User: One lysine stands out on this target, a helix-turn-helix transcriptional regulator from Lactobacillaceae: in the starting model, three light-chain aspartates pair with it at once. The binder is an antibody Fv, and residues are numbered sequentially along each chain.
Target: MKINDILTRELKDPKFAEAYHADKEKSASALALYHTREEAGLTQADLAERANVPQSTIARIERGDNVTFDKLAEIAHAMGKTIKIEFTQ
Starting design: VH: EVQLVESGGGLVKPGGSLRLSCAASGYTVSDYASHWVRQAPGKGLEWIGYIHAKLDDIHYNEKFKTRFTISVDKAKNSAYLQMNSLRAEDTAVYYCTRNNKATKSLIYWGQGTLVTVSS VL: DIQMTQSPSSLSASVGDRVTITCRASEDIDYDLAWYQQKPGKVPKLLIYDADTLETGVPSRFSGTGSGTDYTLTISSLQPEDVATYFCQQFDLHTYTFGQGTKLEIK

This is the structural model for those sequences.
Amino acid sequence: MKINDILTRELKDPKFAEAYHADKEKSASALALYHTREEAGLTQADLAERANVPQSTIARIERGDNVTFDKLAEIAHAMGKTIKIEFTQ
Amino acid sequence: EVQLVESGGGLVKPGGSLRLSCAASGYTVSDYASHWVRQAPGKGLEWIGYIHAKLDDIHYNEKFKTRFTISVDKAKNSAYLQMNSLRAEDTAVYYCTRNNKATKSLIYWGQGTLVTVSS
Amino acid sequence: DIQMTQSPSSLSASVGDRVTITCRASEDIDYDLAWYQQKPGKVPKLLIYDADTLETGVPSRFSGTGSGTDYTLTISSLQPEDVATYFCQQFDLHTYTFGQGTKLEIK
């Protein structure tokens, strides 16, 4: 499933659409976390325990709320991933 | 149902060592983070560290890292705090406590065990 | 290491008063904050987690607010049984830090 197909489906959810339109960079982080976690076969609870963060933190990030870069990096490391940052136009 | 019982406190001379035990019941100790927290008489709470044995995740307050070691014995369903090179300022009530997995907050506390470091 | 500065260190108030206690973190802790109550001679008891969520069984007169580095515990109408020392605790990532505590007394 491509990320664009996931985004199209998720924008029909009023809660997701509201978060996405509020800040696209936060929404991109939210979608990337959601997709990577699902590919790893982890629930939000599983990832939270591995990353040593509250489950509510995973839920907030996946809704598009603010997260510090250090916290996002630690969550990525708990999935065996690293964060790649690209500045685009 | 969840219970934590600390033991092993007592009087010890400066420079000495002491091992505290935390017997857990109502849950499997290796499935949760086990924390140690101390409170000197009339003072505040001070976090020492935790171990989550299943995840092989151990972290310490830097203040204690060189002198204190936390461990788990799965067979006895217990956590331990090994304290070395004790000083007078280590006199405190020592609590073991267990987190809530979902929130990380420390929701279960033992009654504490007193360690007195005195000449 | 994240430092937690709790204020005031002690407080005296009357029954029915609104009481506020603040904690400031040395860096953004992203709502990873809990409040504890310790009554004299007792072990600490969790009041609030996730900065603003009441633990089960905690009276509704307790509330938490805040974000970033600044967090507040409020007791809307102080009761005699609220005599205690109150602690905030951050747990961002792998470290846990308690504030110094606020000793609350009734006049």
What does the site look like, and how are edits judged?

Model: The lysine is target Lys71, paired with light Asp30, Asp32 and Asp92. Across the site, the heavy chain meets target Glu49 through His52, Leu55 and Lys101, while target Asn52, Val53 and Pro54 form a loop between the two. Each effect described here comes from an interface score given by a structure prediction model; structures and outcomes alike are computed, not measured. An edit joins the working design only if it scores better.

User: Round one pairs heavy tyrosine 50 to serine, in CDR-H2, with light aspartate 28 to glycine, in CDR-L1. Tyr50 hydrogen-bonds to target Asn52, and Asp28 only grazes Thr68. What happens?

Model: The pair is computed to be neutral, so the working design stays as it is. Neither Ser50 nor Gly28 keeps a steady target contact. Light Asp32 gains a hydrogen bond to Thr57, while Asp30 loses its salt bridge with Arg60. These small exchanges may roughly cancel.

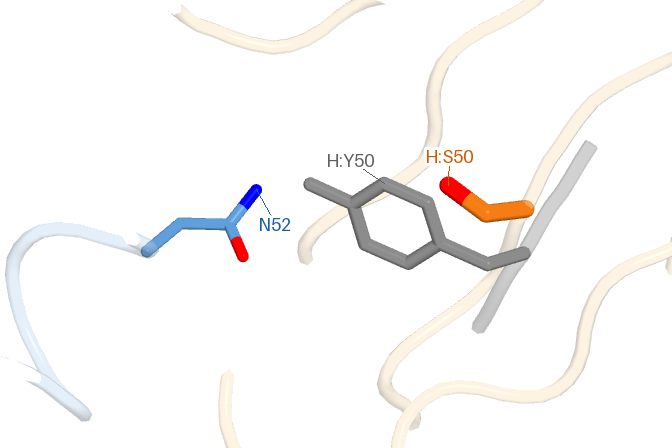
Heavy tyrosine 50 to serine near target Asn52, with the old side chain gray, the new one orange and target residues blue. The close-ups each come from a single predicted structure, whose polar contacts are dashed; the discussion ignores those that don't recur across predictions.

User: Next, heavy alanine 33 to histidine in CDR-H1, and light aspartate 30 to tryptophan in CDR-L1. Ala33 has no steady contact; Asp30 forms salt bridges with Arg60 and Lys71. Is losing that charge affordable?

Model: Together, the edits are predicted to improve binding, and both enter the working design. His33 packs against Glu49 and Asn52 and hydrogen-bonds to Asn52. Trp30 gives up the salt bridges but spreads over a wide patch from Thr57 to Lys71, including Ile61 and Val67. The added contact surface probably helps, though the pair doesn't show which edit matters more.

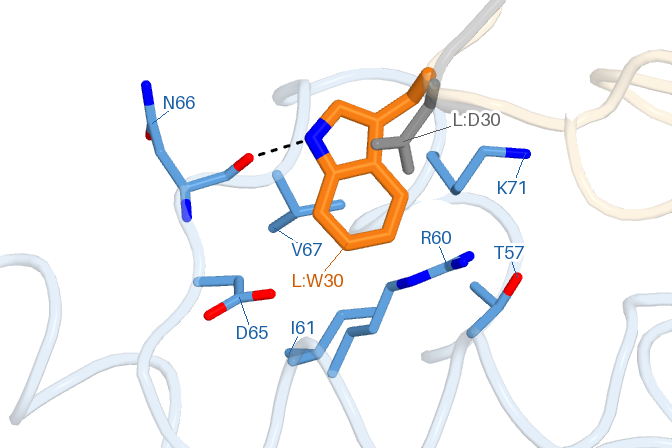
Light aspartate 30 to tryptophan, with target Thr57, Arg60, Ile61, Asp65, Asn66, Val67 and Lys71.

User: Round three tries heavy leucine 55 to histidine in CDR-H2 and light phenylalanine 91 to glutamine in CDR-L3. Leu55 packs on Glu49 and Arg50, Phe91 on Pro54. Can polar side chains take over?

Model: The edit pair is far inferior by the score and is dropped. The model no longer places the interface reliably, so no new contacts can be read. Both edits replace a greasy side chain with a polar one, which may weaken the packing.

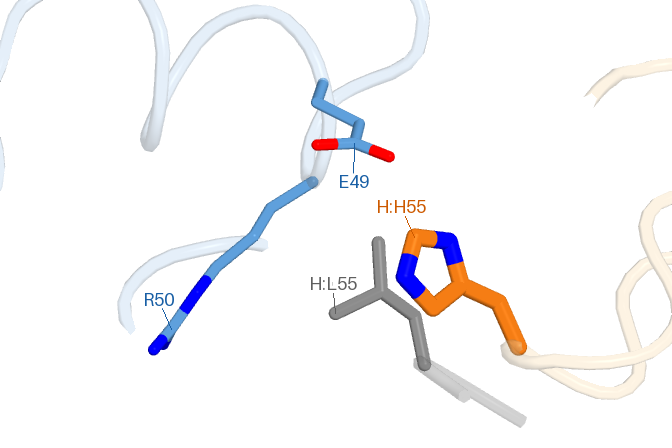
Heavy leucine 55 to histidine beside target Glu49 and Arg50.

User: What about a gentler change at Phe91, to valine, along with light tyrosine 31 to leucine in CDR-L1? Tyr31 packs on Arg60.

Model: This pair is expected to reduce affinity, and the working design doesn't change. Leu31 still packs on Arg60, but Val91 has only a faint contact with Pro54. Asp32 gains packing on Pro54 and a salt bridge with Arg60, yet the score falls. Valine is smaller than phenylalanine and lacks its ring, so it probably covers the proline less well.

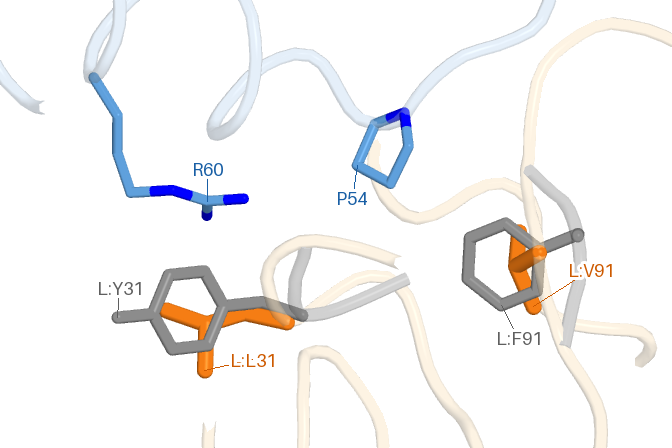
Light tyrosine 31 to leucine and phenylalanine 91 to valine, near target Pro54 and Arg60.

User: Round five returns to heavy Leu55, now to glutamine, and adds light histidine 94 to tyrosine in CDR-L3. His94 packs on and hydrogen-bonds to target Glu74. Does this combination hold?

Model: A large predicted loss; neither edit is kept. Again there is no trustworthy placement to inspect. Glutamine, like histidine before it, is more polar than leucine, which may count against it, but the change at His94 could also contribute.

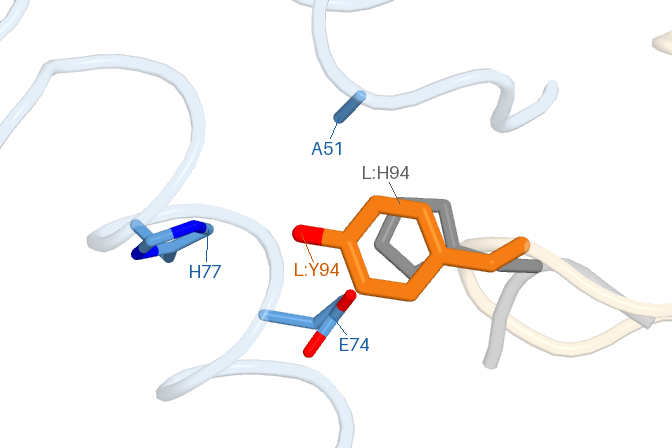
Light histidine 94 to tyrosine, laid onto the earlier design's pose, with target Ala51, Glu74 and His77.

User: Now heavy alanine 102 to threonine in CDR-H3, with light glutamate 27 to methionine in CDR-L1. Ala102 makes a backbone-to-backbone hydrogen bond with Gln55, and Glu27 sits near Asp70, a like charge. Does relieving that help?

Model: The score barely registers the change, so the working design carries on without it. Thr102 keeps the backbone bond, as expected for a contact that doesn't involve the side chain. Met27 makes no steady contact, and removing the like charge brings no visible benefit in this pair.

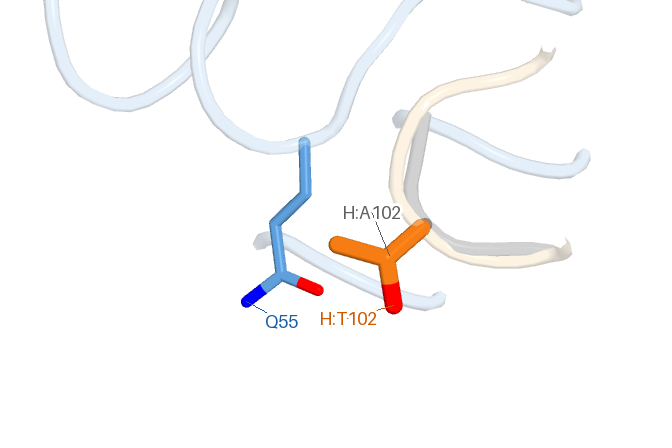
Heavy alanine 102 to threonine near target Gln55.

User: Round seven takes light tryptophan 30 back to aspartate and changes heavy lysine 104 to methionine in CDR-H3. Trp30 has its broad patch; Lys104 has a salt bridge with Glu49 and packs on Asn52, Val53 and Pro54. Which way does it go?

Model: The combination is superior by the score, so Asp30 and Met104 both enter the working design. Asp30 regains salt bridges with Arg60 and Lys71, and Met104 still packs on Asn52 and Val53. Light Tyr96 gains a hydrogen bond to Asn52, while heavy Tyr50 loses one. An acid facing two basic residues is a plausible help, but the gain belongs to the pair.

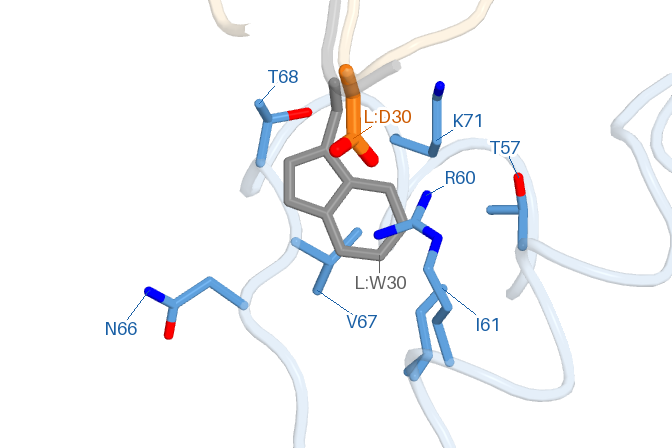
Light tryptophan 30 to aspartate, with target Thr57, Arg60, Ile61, Asn66, Val67, Thr68 and Lys71.

User: Then light tyrosine 31 to leucine again, this time with heavy serine 105 to threonine in CDR-H3. Tyr31 now has only slight contact with Arg60, and Ser105 has none that is steady. Is there anything to gain?

Model: There is a predicted gain, and Leu31 and Thr105 are carried forward. At the edited positions the contacts hardly change. Nearby, Asp30 gains hydrogen bonds to Thr68, one of them to its backbone. Those may contribute, but the edited side chains' own contacts don't explain the result.

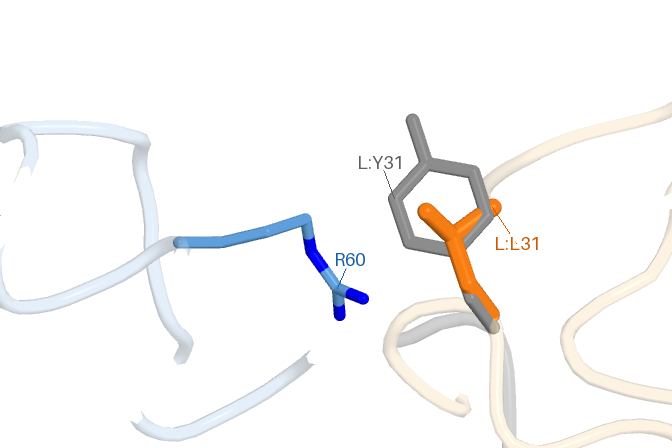
Light tyrosine 31 to leucine near target Arg60.

User: Round nine strips two heavy side chains: tyrosine 50 to glycine and alanine 102 to glycine. Tyr50 now packs on Asn52, while Ala102 has its backbone bond to Gln55. How much do they matter?

Model: The double edit is computed to be strongly unfavorable and is rejected. Gly102 keeps the backbone bond, but Gly50 has no steady contact. Asp30 also loses its hydrogen bonds to Thr68. Glycine has no side chain to cover Asn52, a likely part of the loss.

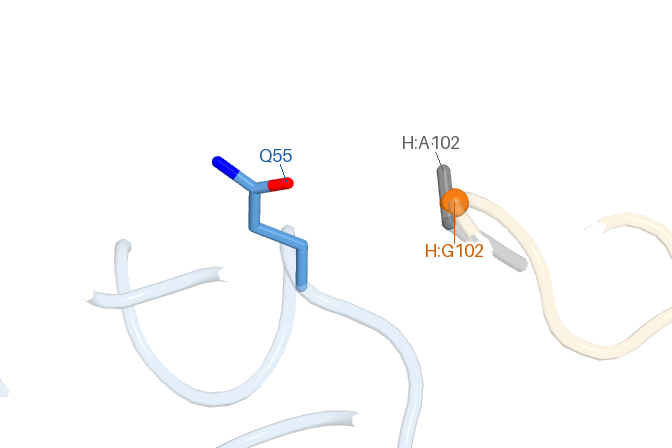
Heavy alanine 102 to glycine near target Gln55.

User: Suppose Tyr50 becomes threonine instead, and light Asp30 becomes phenylalanine. Asp30 holds a salt bridge with Lys71 and hydrogen bonds to Thr68. Can an aromatic ring pay for those?

Model: Not in this pairing: it is predicted to impair binding severely, and the working design stands. Phe30 packs on Thr57, Arg60, Ile61, Asn66, Val67 and Lys71, but the salt bridge and Thr68 bonds are gone. Thr50 only grazes Asn52. Broad packing may not make up for the lost charge here, though the smaller residue at 50 may also count.

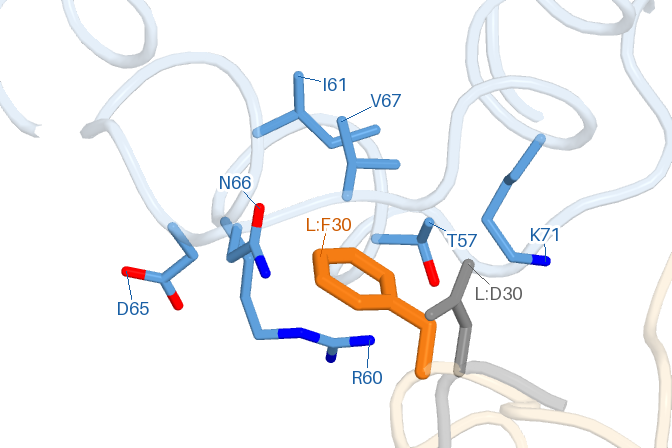
Light aspartate 30 to phenylalanine, with target Thr57, Arg60, Ile61, Asp65, Asn66, Val67 and Lys71.

User: Round eleven makes Asp30 a small polar threonine and enlarges light Phe91, which packs on Pro54, to tryptophan. Is that a better compromise?

Model: Both edits are discarded after a steep predicted loss. Thr30 packs on Thr68 and hydrogen-bonds to Lys71, and Trp91 still packs on Pro54. Threonine is neutral, so it can't restore the salt bridge with Lys71; that may matter, but Trp91 is not cleared of blame.

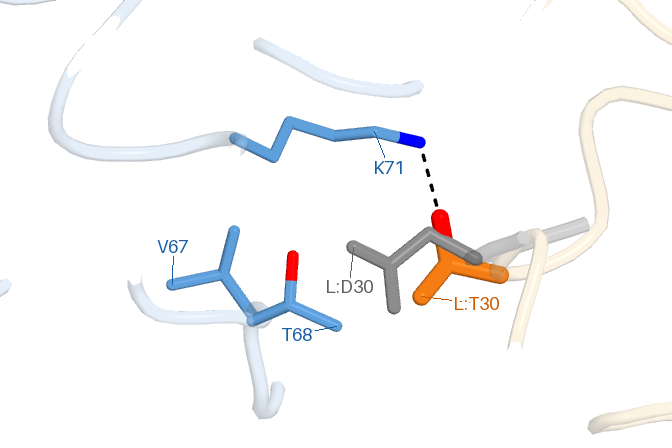
Light aspartate 30 to threonine near target Val67, Thr68 and Lys71.

User: What about the edge of the interface: heavy aspartate 31 to glutamate in CDR-H1 and threonine 103 to isoleucine in CDR-H3? They have only slight contact with Glu49 and Pro54, respectively.

Model: Despite those faint contacts, the pair is expected to reduce affinity sharply, and it goes no further. Glu31 and Ile103 touch the same residues just as lightly as before. The contacts don't explain the drop.

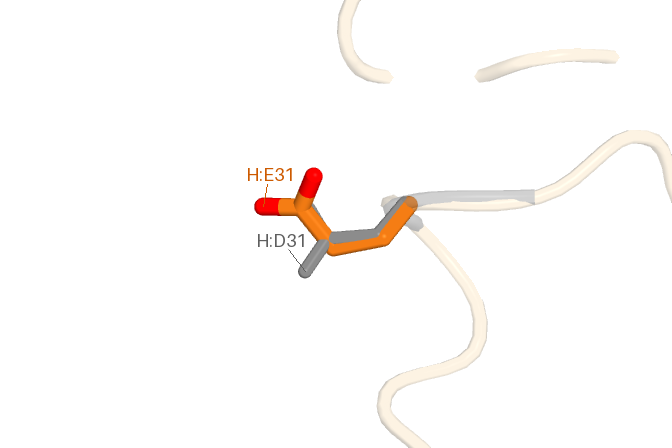
Heavy aspartate 31 to glutamate, with no target residue close enough to be drawn.

User: Round thirteen puts glutamate at heavy Leu55, which still packs on Glu49 and Arg50, and glycine at heavy Thr103. Could the new acid use Arg50?

Model: No such contact can be confirmed, because the predicted placement is unreliable. The edits are far inferior by the score, and the working design is unchanged. As with histidine and glutamine, a polar residue replaces greasy Leu55, a possible cause that the change at 103 leaves unproven.

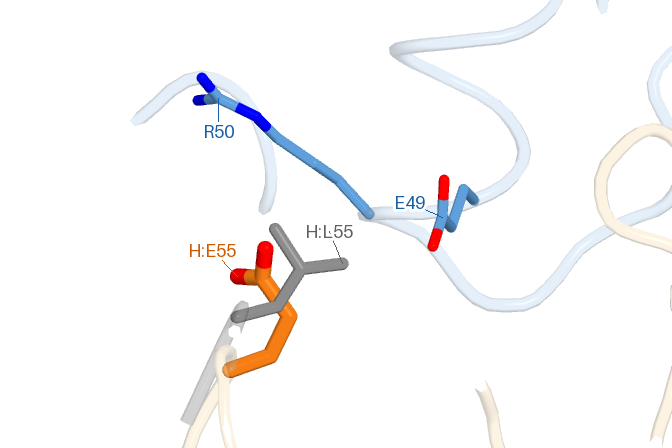
Heavy leucine 55 to glutamate beside target Glu49 and Arg50.

User: Now two neighbors in CDR-L1: light leucine 31 to proline and aspartate 32 to serine. Leu31 brushes Arg60; Asp32 has a salt bridge with Lys71. What follows?

Model: A severe predicted loss follows, and neither edit stays. Pro31 packs on Arg60, but Ser32 only grazes Pro54 and Lys71. Asp30 loses its own salt bridge with Lys71 and its bonds to Thr68. Serine carries no charge to pair with the lysine, which probably hurts, though proline may contribute.

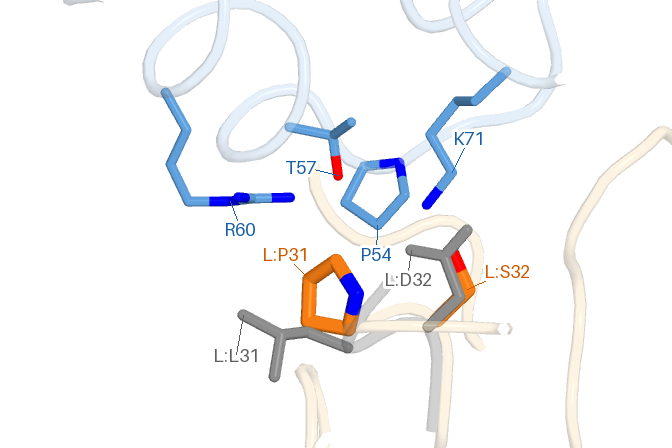
Light leucine 31 to proline and aspartate 32 to serine, with target Pro54, Thr57, Arg60 and Lys71.

User: On the heavy side, round fifteen tries lysine 101 to asparagine in CDR-H3 and aspartate 57 to tryptophan in CDR-H2. Lys101 packs on Glu49 and forms a salt bridge with it; Asp57 barely meets Arg50. Is the lysine replaceable?

Model: This combination is computed to be highly unfavorable and is set aside. The interface has no dependable placement. Asparagine is neutral and can't form the salt bridge with Glu49, a likely cost, but bulky Trp57 may share the blame.

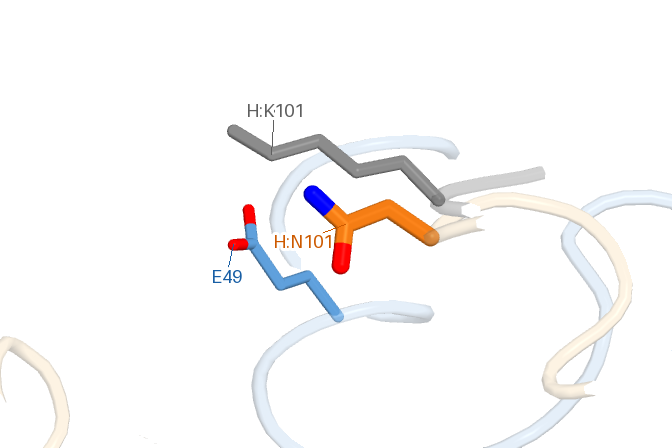
Heavy lysine 101 to asparagine, laid onto the earlier design's pose, near target Glu49.

User: Next come heavy tyrosine 50 to isoleucine and histidine 52 to glycine, both in CDR-H2. Tyr50 packs on Asn52; His52 packs on and hydrogen-bonds to Glu49. Does a greasy residue at 50 suffice?

Model: The pair is predicted to impair binding greatly, so Tyr50 and His52 remain. No new contacts can be trusted. Glycine removes the side chain that meets Glu49, which may explain part of the drop; the effect of Ile50 can't be separated.

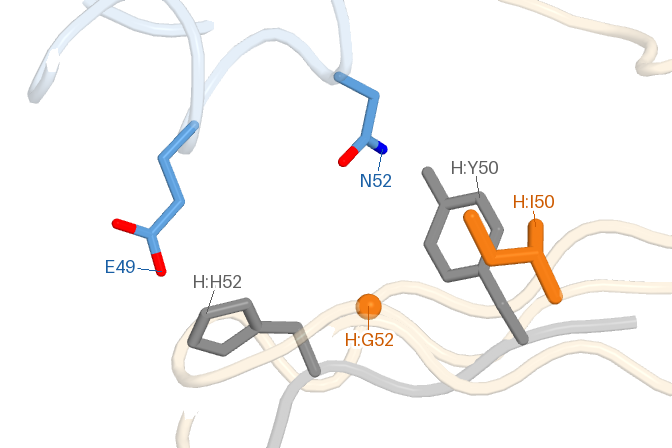
Heavy tyrosine 50 to isoleucine and histidine 52 to glycine, with target Glu49 and Asn52.

User: Round seventeen changes light aspartate 32 to tyrosine and phenylalanine 91 to leucine. Asp32 pairs with Lys71, and Phe91 packs on Pro54. Can larger and greasier side chains do the work?

Model: They bring another large predicted loss, and both are turned down. The model offers no reliable placement. Tyrosine lacks the negative charge that pairs with Lys71, a plausible cause, while Leu91 gives up the aromatic ring and may add to it.

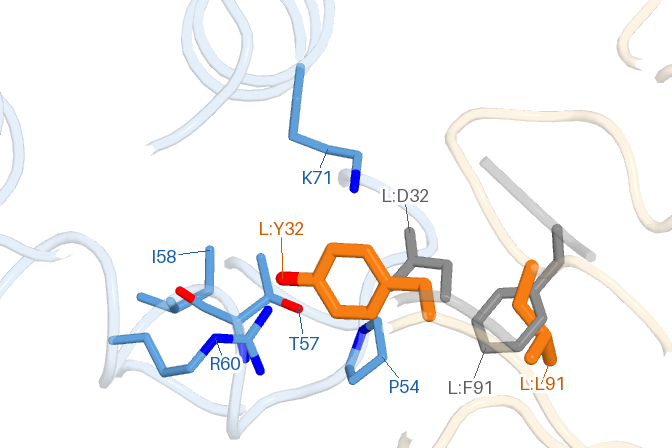
Light aspartate 32 to tyrosine and phenylalanine 91 to leucine, laid onto the earlier design's pose, with target Pro54, Thr57, Ile58, Arg60 and Lys71.

User: Which design stands at the end?

Model: The working design from round eight is the overall best, and its predicted gain over the start is large. It carries heavy His33, Met104 and Thr105 and light Leu31; light position 30 is aspartate, as at the start. The model is only moderately confident in this interface, and whether it really binds is unknown.
Final design: VH: EVQLVESGGGLVKPGGSLRLSCAASGYTVSDYHSHWVRQAPGKGLEWIGYIHAKLDDIHYNEKFKTRFTISVDKAKNSAYLQMNSLRAEDTAVYYCTRNNKATMTLIYWGQGTLVTVSS VL: DIQMTQSPSSLSASVGDRVTITCRASEDIDLDLAWYQQKPGKVPKLLIYDADTLETGVPSRFSGTGSGTDYTLTISSLQPEDVATYFCQQFDLHTYTFGQGTKLEIK

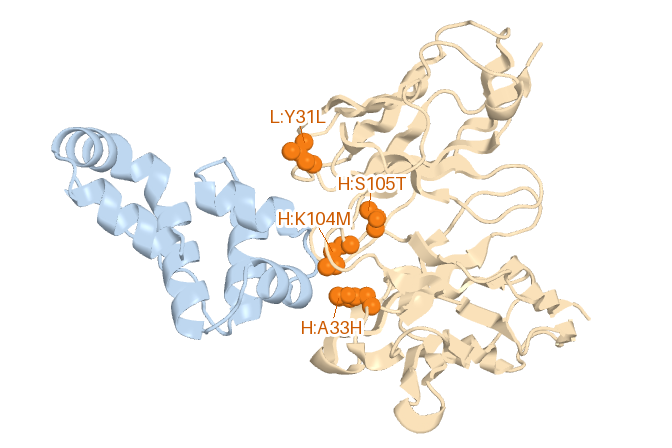
The whole final complex, with the target pale blue, the binder pale orange and the side chains that differ from the start as orange spheres.

User: So what does this target want from a binder?

Model: The predictions favor matching charge on both sides of the site. Around target Lys71, they favor acids at light 30 and 32, with Asp92 also pairing there. Trp30 scores well alongside His33, so aspartate isn't the only option at 30, but phenylalanine and threonine fare badly in their pairs. Around target Glu49, the favored set is heavy Lys101 for charge, His52 for a polar contact and Leu55 for packing; every polar replacement tried at 55 comes with a large loss.

Over the central loop, the predictions favor an aromatic phenylalanine at light 91 against Pro54, and methionine is accepted at heavy 104 beside Asn52 and Val53. Heavy Tyr50 is best kept in the final setting, although serine is neutral in the starting one. Heavy 102 tolerates threonine, as its contact with Gln55 runs through the backbone.

What to avoid, then, is neutralizing the charged partners of Lys71 or Glu49, making Leu55 polar or trimming Phe91. Faint contact is no promise of freedom either, as heavy 31 and 103 show. Since every round changes two residues, these remain leads about positions, not proof for single edits.